# Reshaping a nanobody against a Bacillaceae polyketide cyclase family protein

Target, a polyketide cyclase / dehydrase and lipid transport protein (possibly a single domain): MANLVEEINVSQPVDKVFAFLANPENRVVMYVNVVEVVKLTAGDTTVGSKFREIRQLTNRKVGSVLEITELEQEKRVGMLSDSNGIKVLYRYFCKETAQGTNIRFEGTVITDSLRTKLMRPVLVKMLKNEDADHLLNVKKELEK

Starting nanobody: EVQLVESGGGLVQAGGSLRLSCVASGIDFDNYDIAWYRQPPGNERDWVATILYGRPFVADSVKGRFTVSRDNAKNTLYLQMNSLEPEDTATYYCWDFWNDIWGQGTLVTVSS

Co-folded model of the target and the binder:
């Protein structure tokens, strides 16, 4: 069960919306604190492709590796973020509508050890606090 | 070697305040995140507050009463506890998530 579920409607065609979401380099626009995303794997993006994401926090930079875990063109993309054992699964679902595209986002904290189970309340609260507005940023960027 | 030492616990009347300290050694404090947990008598450890990626977070049960902060020059995480209630009675621990290291704890007793 996802820890954060958000939806938004974007007045743009599904192919454009999906292409934006399926490119992790666009996270620099989706999140205020993401300063860099660099592809680590060669070739076109596919399941298993990896990216390094750097976030600028108050007094330091924090890195994570994003791996594409599912990719169904114009329908869904999933990516697993891993920052030194802290894992969050991001999933986006696109559905064509009469007025454009509906985006459903699911964020899930992965707890696969006693350590991460104890961290779960912190990580869920962080997810909700930091990721709740990112779909609004997506909408703003795509509807420029 | 990573060590975490809590201090500042004690007996306090309901409505009172305490400030707990967690001094960390043997880690890059600026790049690691440390959390406050508490274990009430006869109960499991519960998350209280943390700074994660430079941002403070507190549990809903203590929101508005407890504040977490850090002093990187002193390698210290603080927990300011205001408007204490008897339900806040617990041993308070700091925990280094990244190294899975706990402090020894400091006892807070809130009398009615």
């Amino acid at each position: 069960m996802a820890n954060l579920v958000e939806e938004i409607n974007v007045s743009q065609p599904v192919d454009k919306v999906f292409a934006f979401l399926a490119n992790p380099e666009n996270r620099v626009v989706m999140y205020v604190n993401v300063v860099e995303v660099v592809k680590l794997t060669a070739g076109d993006t596919t399941v298993g492709s990896k990216f390094r994401e750097i976030r600028q926090l108050t007094n330091r930079k924090v890195g994570s590796v994003l791996e594409i875990t599912e990719l169904e063109q114009e329908k869904r993309v999933g990516m697993l973020s891993d920052s030194n054992g802290i894992k969050v699964l991001y999933r986006y679902f696109c559905k064509e509508t009469a007025q454009g595209t509906n985006i459903r986002f699911e964020g899930t904290v992965i707890t696969d050890s006693l350590r991460t189970k104890l961290m779960r309340p912190v990580l869920v609260k962080m997810l909700k606090n930091e990721d709740a507005d990112h779909l609004l940023n997506v909408k703003k960027e795509l509807e420029k | 070697e990573v060590q975490l030492v809590e201090s500042g616990g004690g007996l306090v009347q309901a409505g009172g305040s305490l400030r707990l300290s967690c001094v960390a050694s043997g880690i890059d404090f600026d790049n690691y995140d440390i959390a406050w947990y508490r274990q009430p008598p006869g109960n499991e450890r519960d998350w209280v507050a943390t700074i994660l990626y430079g941002r403070p977070f507190v549990a809903d049960s203590v929101k508005g009463r407890f504040t977490v902060s850090r002093d990187n020059a002193k390698n210290t995480l603080y927990l300011q506890m205001n408007s204490l209630e008897p339900e806040d009675t617990a041993t308070y621990y700091c925990w280094d998530f990244w190294n899975d290291i706990w402090g020894q704890g400091t006892l807070v007793t809130v009398s009615s």

The site combined a target helical stretch from R115 to E130 with strand and loop residues around L57, R60 and I86. The nanobody, numbered sequentially, met it with all three CDR loops and some framework. All structures here were modelled, and every verdict on binding is a computed prediction, not a measurement. Each variant was built on the best design so far, the parent sequence, and compared with it.

## T to S at position 50, Y to L at 53, F to P at 57

In CDR2, T50 touched target V122, Y53 lay against target L57, V62 and M126, and F57 covered target K125, M126 and N129. The variant scored below the parent sequence. It had no reliable pose, so removing both rings is only a plausible cause.

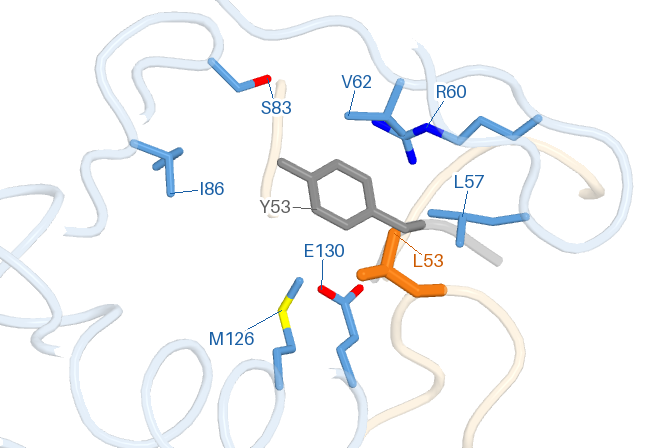
Y to L at 53 near target L57, V62 and M126, with the old side chain gray, the new orange and the target blue. In every panel, a dashed line is a polar contact in that particular model; the description keeps to bonds found in a majority of the models.

## L to F at position 52, F to Y at 57, V to I at 58

L52 touched target M126, F57 lay along the same helix, and V58 grazed target K125. Predicted affinity rose sharply, making this the parent sequence. F52 reached target I86, M119, V122, L123 and M126, while Y57 gained V122 and lost N129, and I58 stayed peripheral. Filling a hydrophobic hollow with F52 probably mattered, though no replacement was isolated.

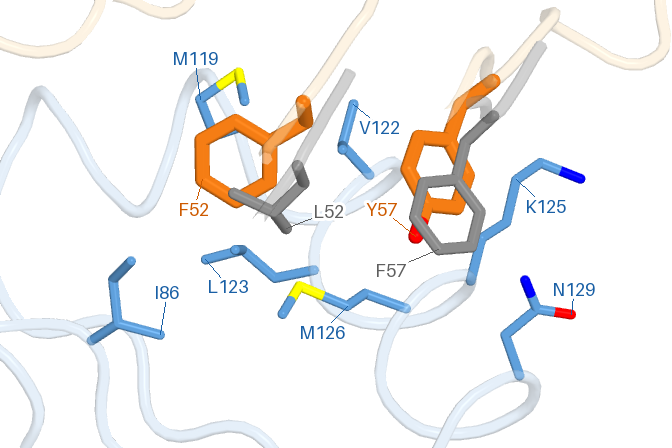
Replacements at 52 and 57 beside target M119, V122 and M126.

## Y to S at position 53, F to H at 97, D to G at 100

Y53 now rested on target L57, R60, V62 and M126. In CDR3, F97 contacted target I86, R115, T116 and M119, and D100 brushed R115. The variant was predicted to bind far worse. No dependable pose emerged, but both aromatic positions had lost nonpolar surface.

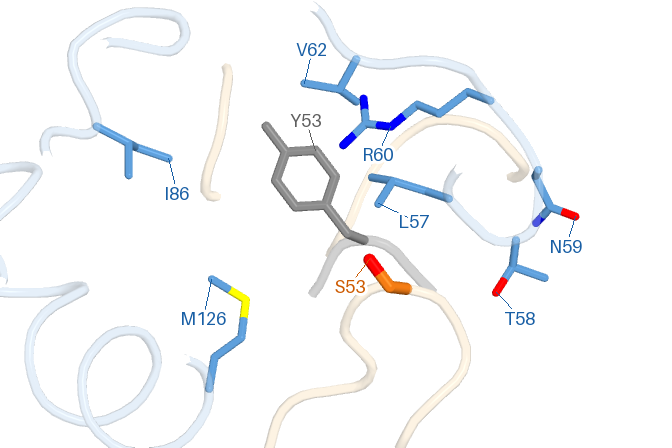
Y to S at 53 near target L57, R60 and V62.

## D to P at position 30, Y to S at 53, D to E at 100

Y53 covered the target's strand patch, while D30 (CDR1) and D100 only skimmed target N59 and R115. This combination came out far behind in the prediction. P30 made a backbone hydrogen bond to target N59, E100 leaned on R115, and S53 bonded to R60. However, serine let go of target V62 and M126, suggesting that polar contacts could not replace the ring.

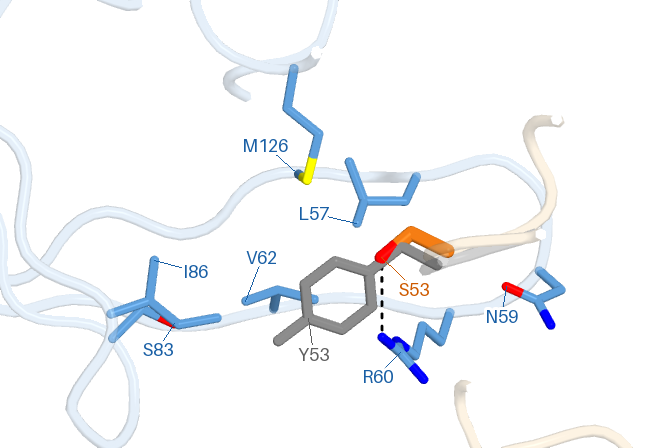
Y to S at 53 with target R60, V62 and M126.

## D to E at position 30, N to L at 31, Y to F at 53

D30 grazed target N59, N31 had a backbone hydrogen bond to target R60, and Y53 sat over L57 and V62. Predicted affinity was essentially unchanged, and the parent sequence stayed. F53 kept tyrosine's partners and added target I86, but L31 lost the hydrogen bond, perhaps cancelling the gain.

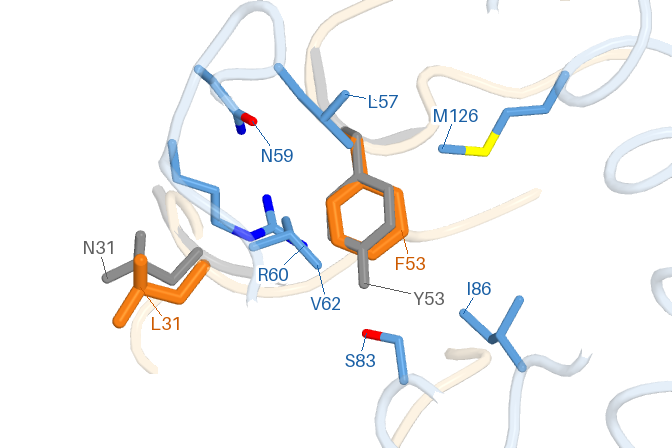
Replacements at 31 and 53 near target L57, R60 and I86.

## N to A at position 31, T to M at 50, F to E at 97

N31 bonded to target R60, T50 touched V122, and F97 spanned I86 and the helix. These replacements were expected to hurt badly. A31 kept its bond and M50 added target M119. E97 formed a salt bridge with target R115 but abandoned I86 and T116, likely a poor trade for aromatic packing.

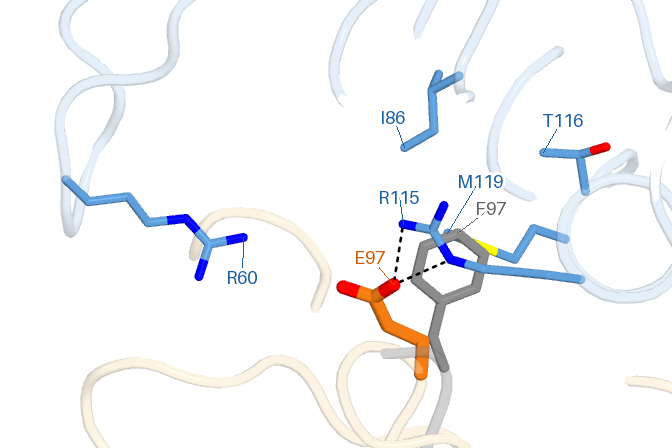
F to E at 97 near target I86, R115 and M119.

## T to L at position 50, Y to Q at 53, G to T at 54

T50 met target V122, Y53 covered the strands, and G54 skirted target T58 and N59. The variant scored far below the parent sequence. Q53 hydrogen-bonded to the target's T58 backbone, while binder F52 lost target I86, M119 and V122. The loop had apparently slipped off its hydrophobic seat.

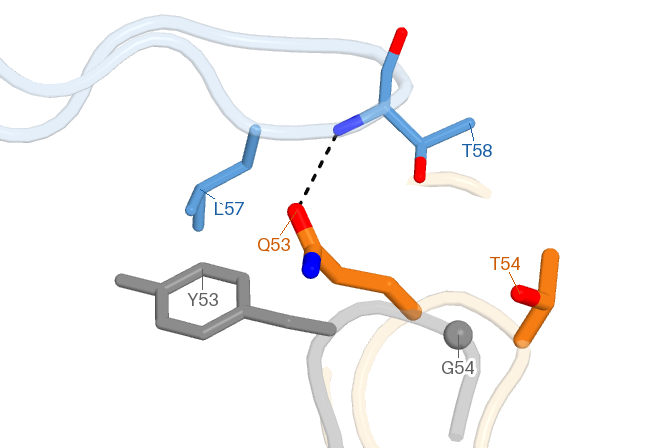
Replacements at 53 and 54 beside target L57 and T58.

## D to E at position 30, D to N at 33, T to D at 50

D30 lay near target N59, D33 formed a salt bridge with target R60, and T50 faced V122. Predicted affinity fell steeply, with no trustworthy pose. Neutralizing the bridge and placing a charge against valine could both have contributed.

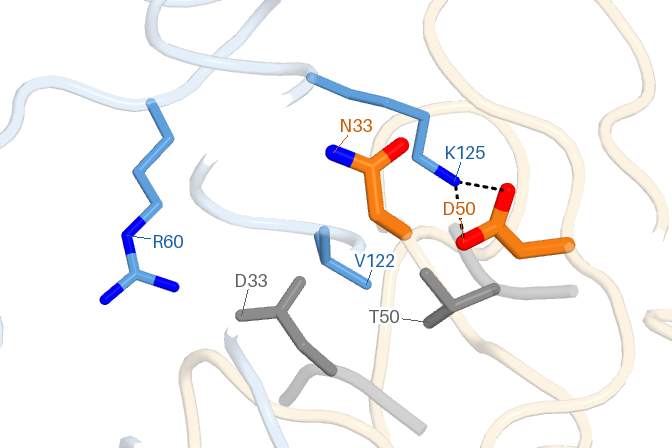
Replacements at 33 and 50 near target R60 and V122.

## D to E at position 33, F to V at 52, D to N at 100

D33 paired with target R60, F52 filled the hollow, and D100 grazed target R115. The variant was predicted to bind much worse. Neither E33 nor N100 held a stable contact, and V52 reached only target M126. Valine was probably too small, and keeping the charge at 33 did not preserve the bridge.

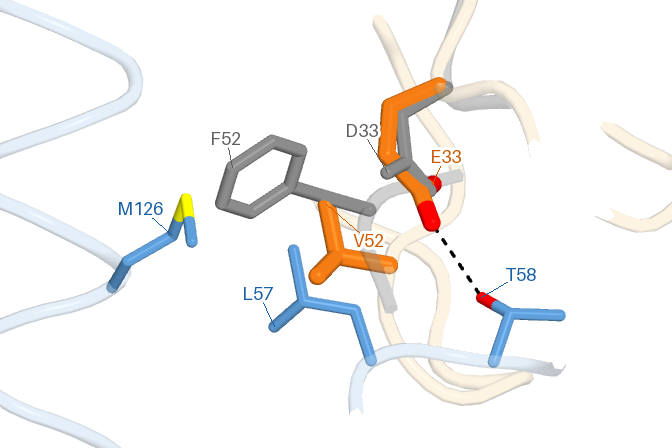
Replacements at 33 and 52 with target L57, T58 and M126.

## Y to W at position 53, W to I at 95, F to P at 97

Y53 lay on the strands, W95 on target R115, L118 and M119, and F97 beside it on M119. The result came out far behind in the prediction. Without a credible pose, neither crowding at 53 nor the loss of CDR3 rings could be singled out.

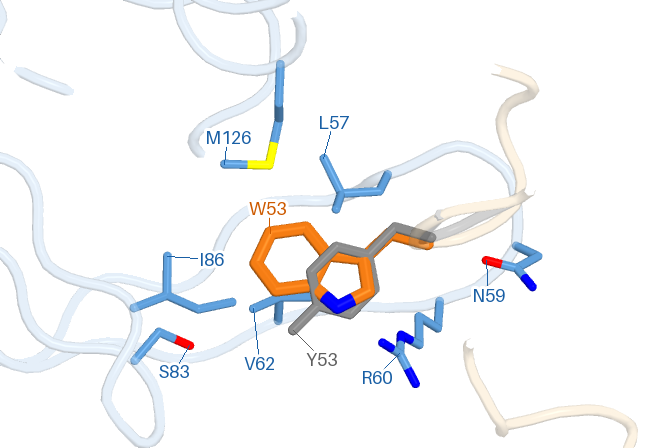
Y to W at 53 near target L57, V62 and I86.

## N to L at position 31, Y to A at 32, Y to F at 53

N31 bonded to target R60 through the backbone, Y32 grazed R60, and Y53 covered L57 and V62. The variant scored above the parent sequence and replaced it. F53 again added target I86, and this time L31 kept the hydrogen bond. The earlier tie had carried E30 and Y32, so this pair's benefit seemed to depend on its neighbors, although A32 itself hardly met the target.

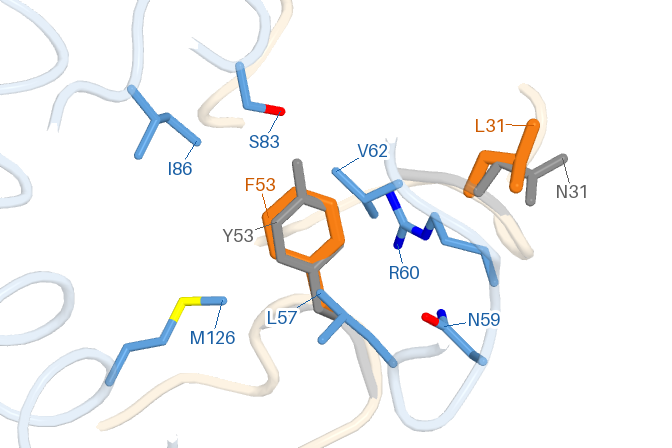
Replacements at 31 and 53 beside target R60, V62 and I86.

## L to P at position 31, F to V at 53, R to K at 55

L31 bonded to target R60, F53 spanned the strands and M126, and R55 touched target N129 and paired with E130. Predicted affinity dropped sharply. K55 retained the salt bridge, but P31 lost its bond and V53 held only target L57, probably leaving the patch underfilled.

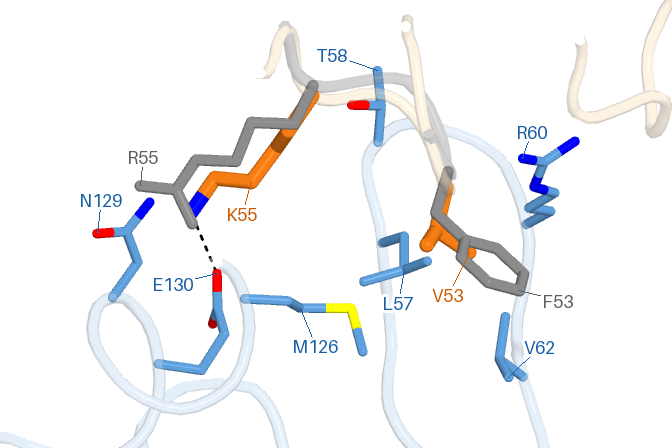
Replacements at 53 and 55 near target L57 and E130.

## D to E at position 30, F to W at 52, G to S at 54

D30 and G54 skimmed the target loop around N59, while F52 occupied the hollow. The changes were expected to hurt greatly. W52 kept phenylalanine's partners and S54 bonded to target N59, although binder F53 lost target I86. These contacts do not readily explain so large a drop.

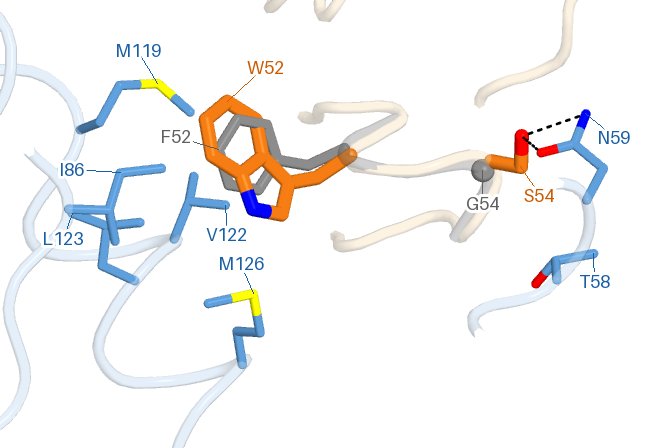
Replacements at 52 and 54 with target N59, I86 and M126.

## F to H at position 53, Y to W at 57, W to F at 95

F53 covered the strands, Y57 touched target V122, K125 and M126, and W95 met R115, L118 and M119. The variant scored far below the parent sequence. W57 added target N129, but H53 kept only L57 and F95 only L118. Ring size and polarity apparently mattered, beyond simply being aromatic.

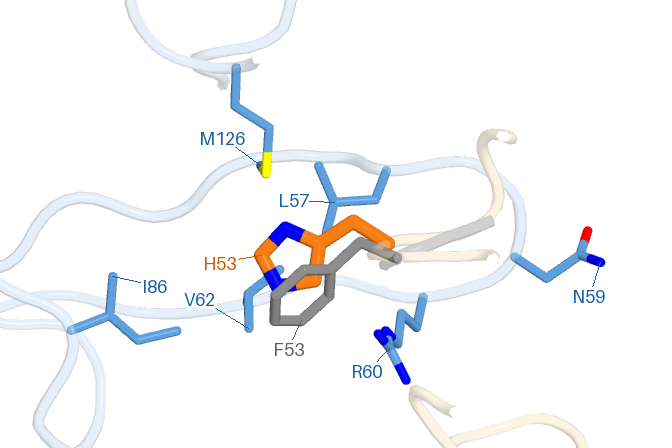
F to H at 53 near target L57, V62 and M126.

## L to I at position 31, T to F at 50, I to Q at 58

L31 bonded to target R60, T50 now touched M119 and V122, and I58 grazed K125. Predicted binding was much weaker. I31 lost the bond, F50 gained no partners, and binder F53, Y57 and F97 each shed contacts. Extra bulk at 50 may have pushed them away.

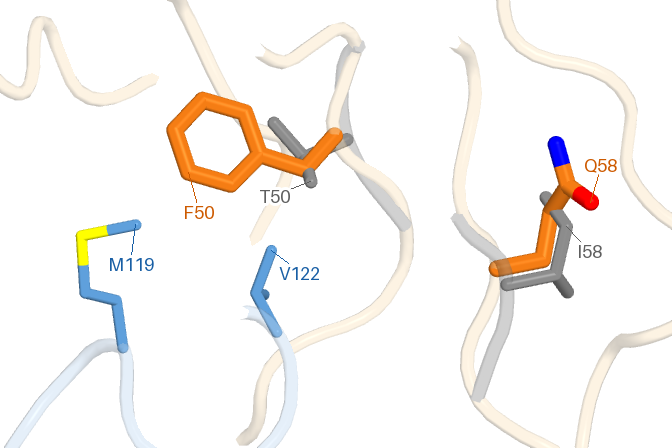
Replacements at 50 and 58, with target M119 and V122.

## L to W at position 31, F to D at 53, I to L at 58

L31 adjoined target R60, F53 lay on the strands, and I58 brushed target K125. This variant came out far behind in the prediction. W31 added target N59 and D53 hydrogen-bonded to T58, but binder F52 left target I86, M119 and V122. As with glutamine, a polar residue at 53 may have drawn the loop aside.

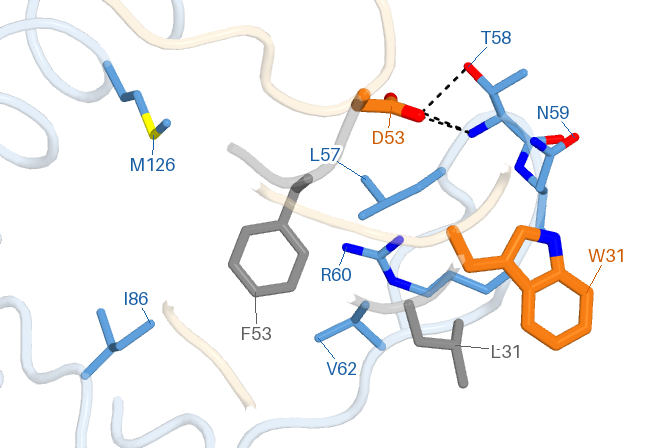
Replacements at 31 and 53 near target T58, N59 and R60.

## T to L at position 50, F to L at 52, F to P at 53

T50 touched target M119 and V122, while F52 and F53 shared target I86 and M126. Predicted affinity fell steeply. No reliable pose was found, though losing both central rings is a likely cause.

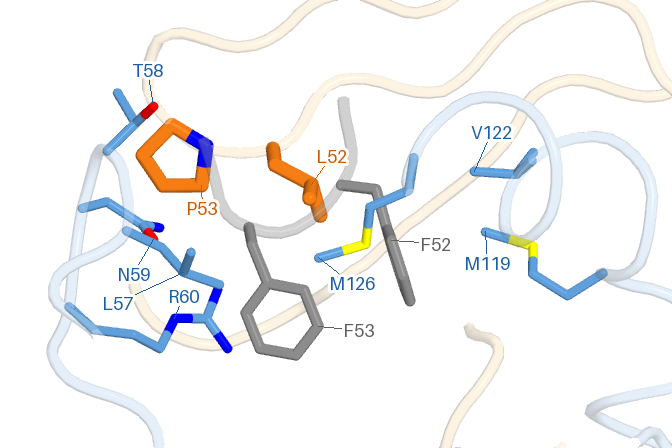
Replacements at 52 and 53 near target L57, V122 and M126.

## What the target wants

The best design carried L31, A32, F52, F53, Y57 and I58, and was predicted to bind far better than the start.

Final nanobody: EVQLVESGGGLVQAGGSLRLSCVASGIDFDLADIAWYRQPPGNERDWVATIFFGRPYIADSVKGRFTVSRDNAKNTLYLQMNSLEPEDTATYYCWDFWNDIWGQGTLVTVSS

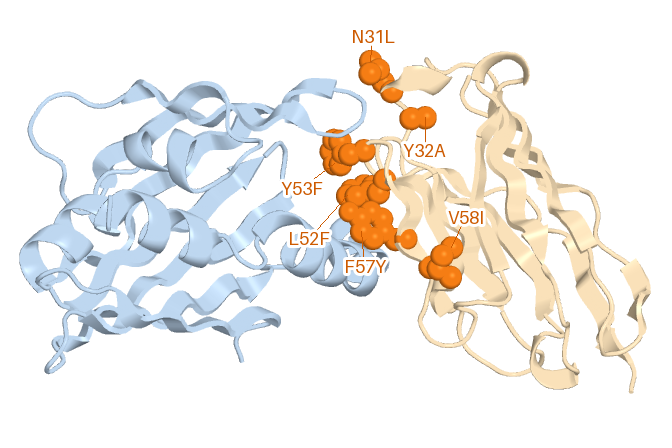
The final complex, with the target pale blue, the binder pale orange and changed side chains as orange spheres.

The predictions favor a hydrophobic center: binder F52 between target I86 and the helix, and F53 (or Y) over target L57 and V62. Binder W47, Y57, W95 and F97 extend the aromatic cover along the helix, with W98 by target N84 and a small threonine at 50. Around this, the models place salt bridges from binder D33, R55 and D60 to target R60, E130 and K125, respectively, and a backbone hydrogen bond from binder L31 to target R60.

Because replacements came in groups, the cautions are inferences. The predictions disfavor shrinking or enlarging the rings at 52 and 53, removing those at 95 and 97, adding bulk or charge at 50, altering D33, and trading nonpolar packing for polar contacts.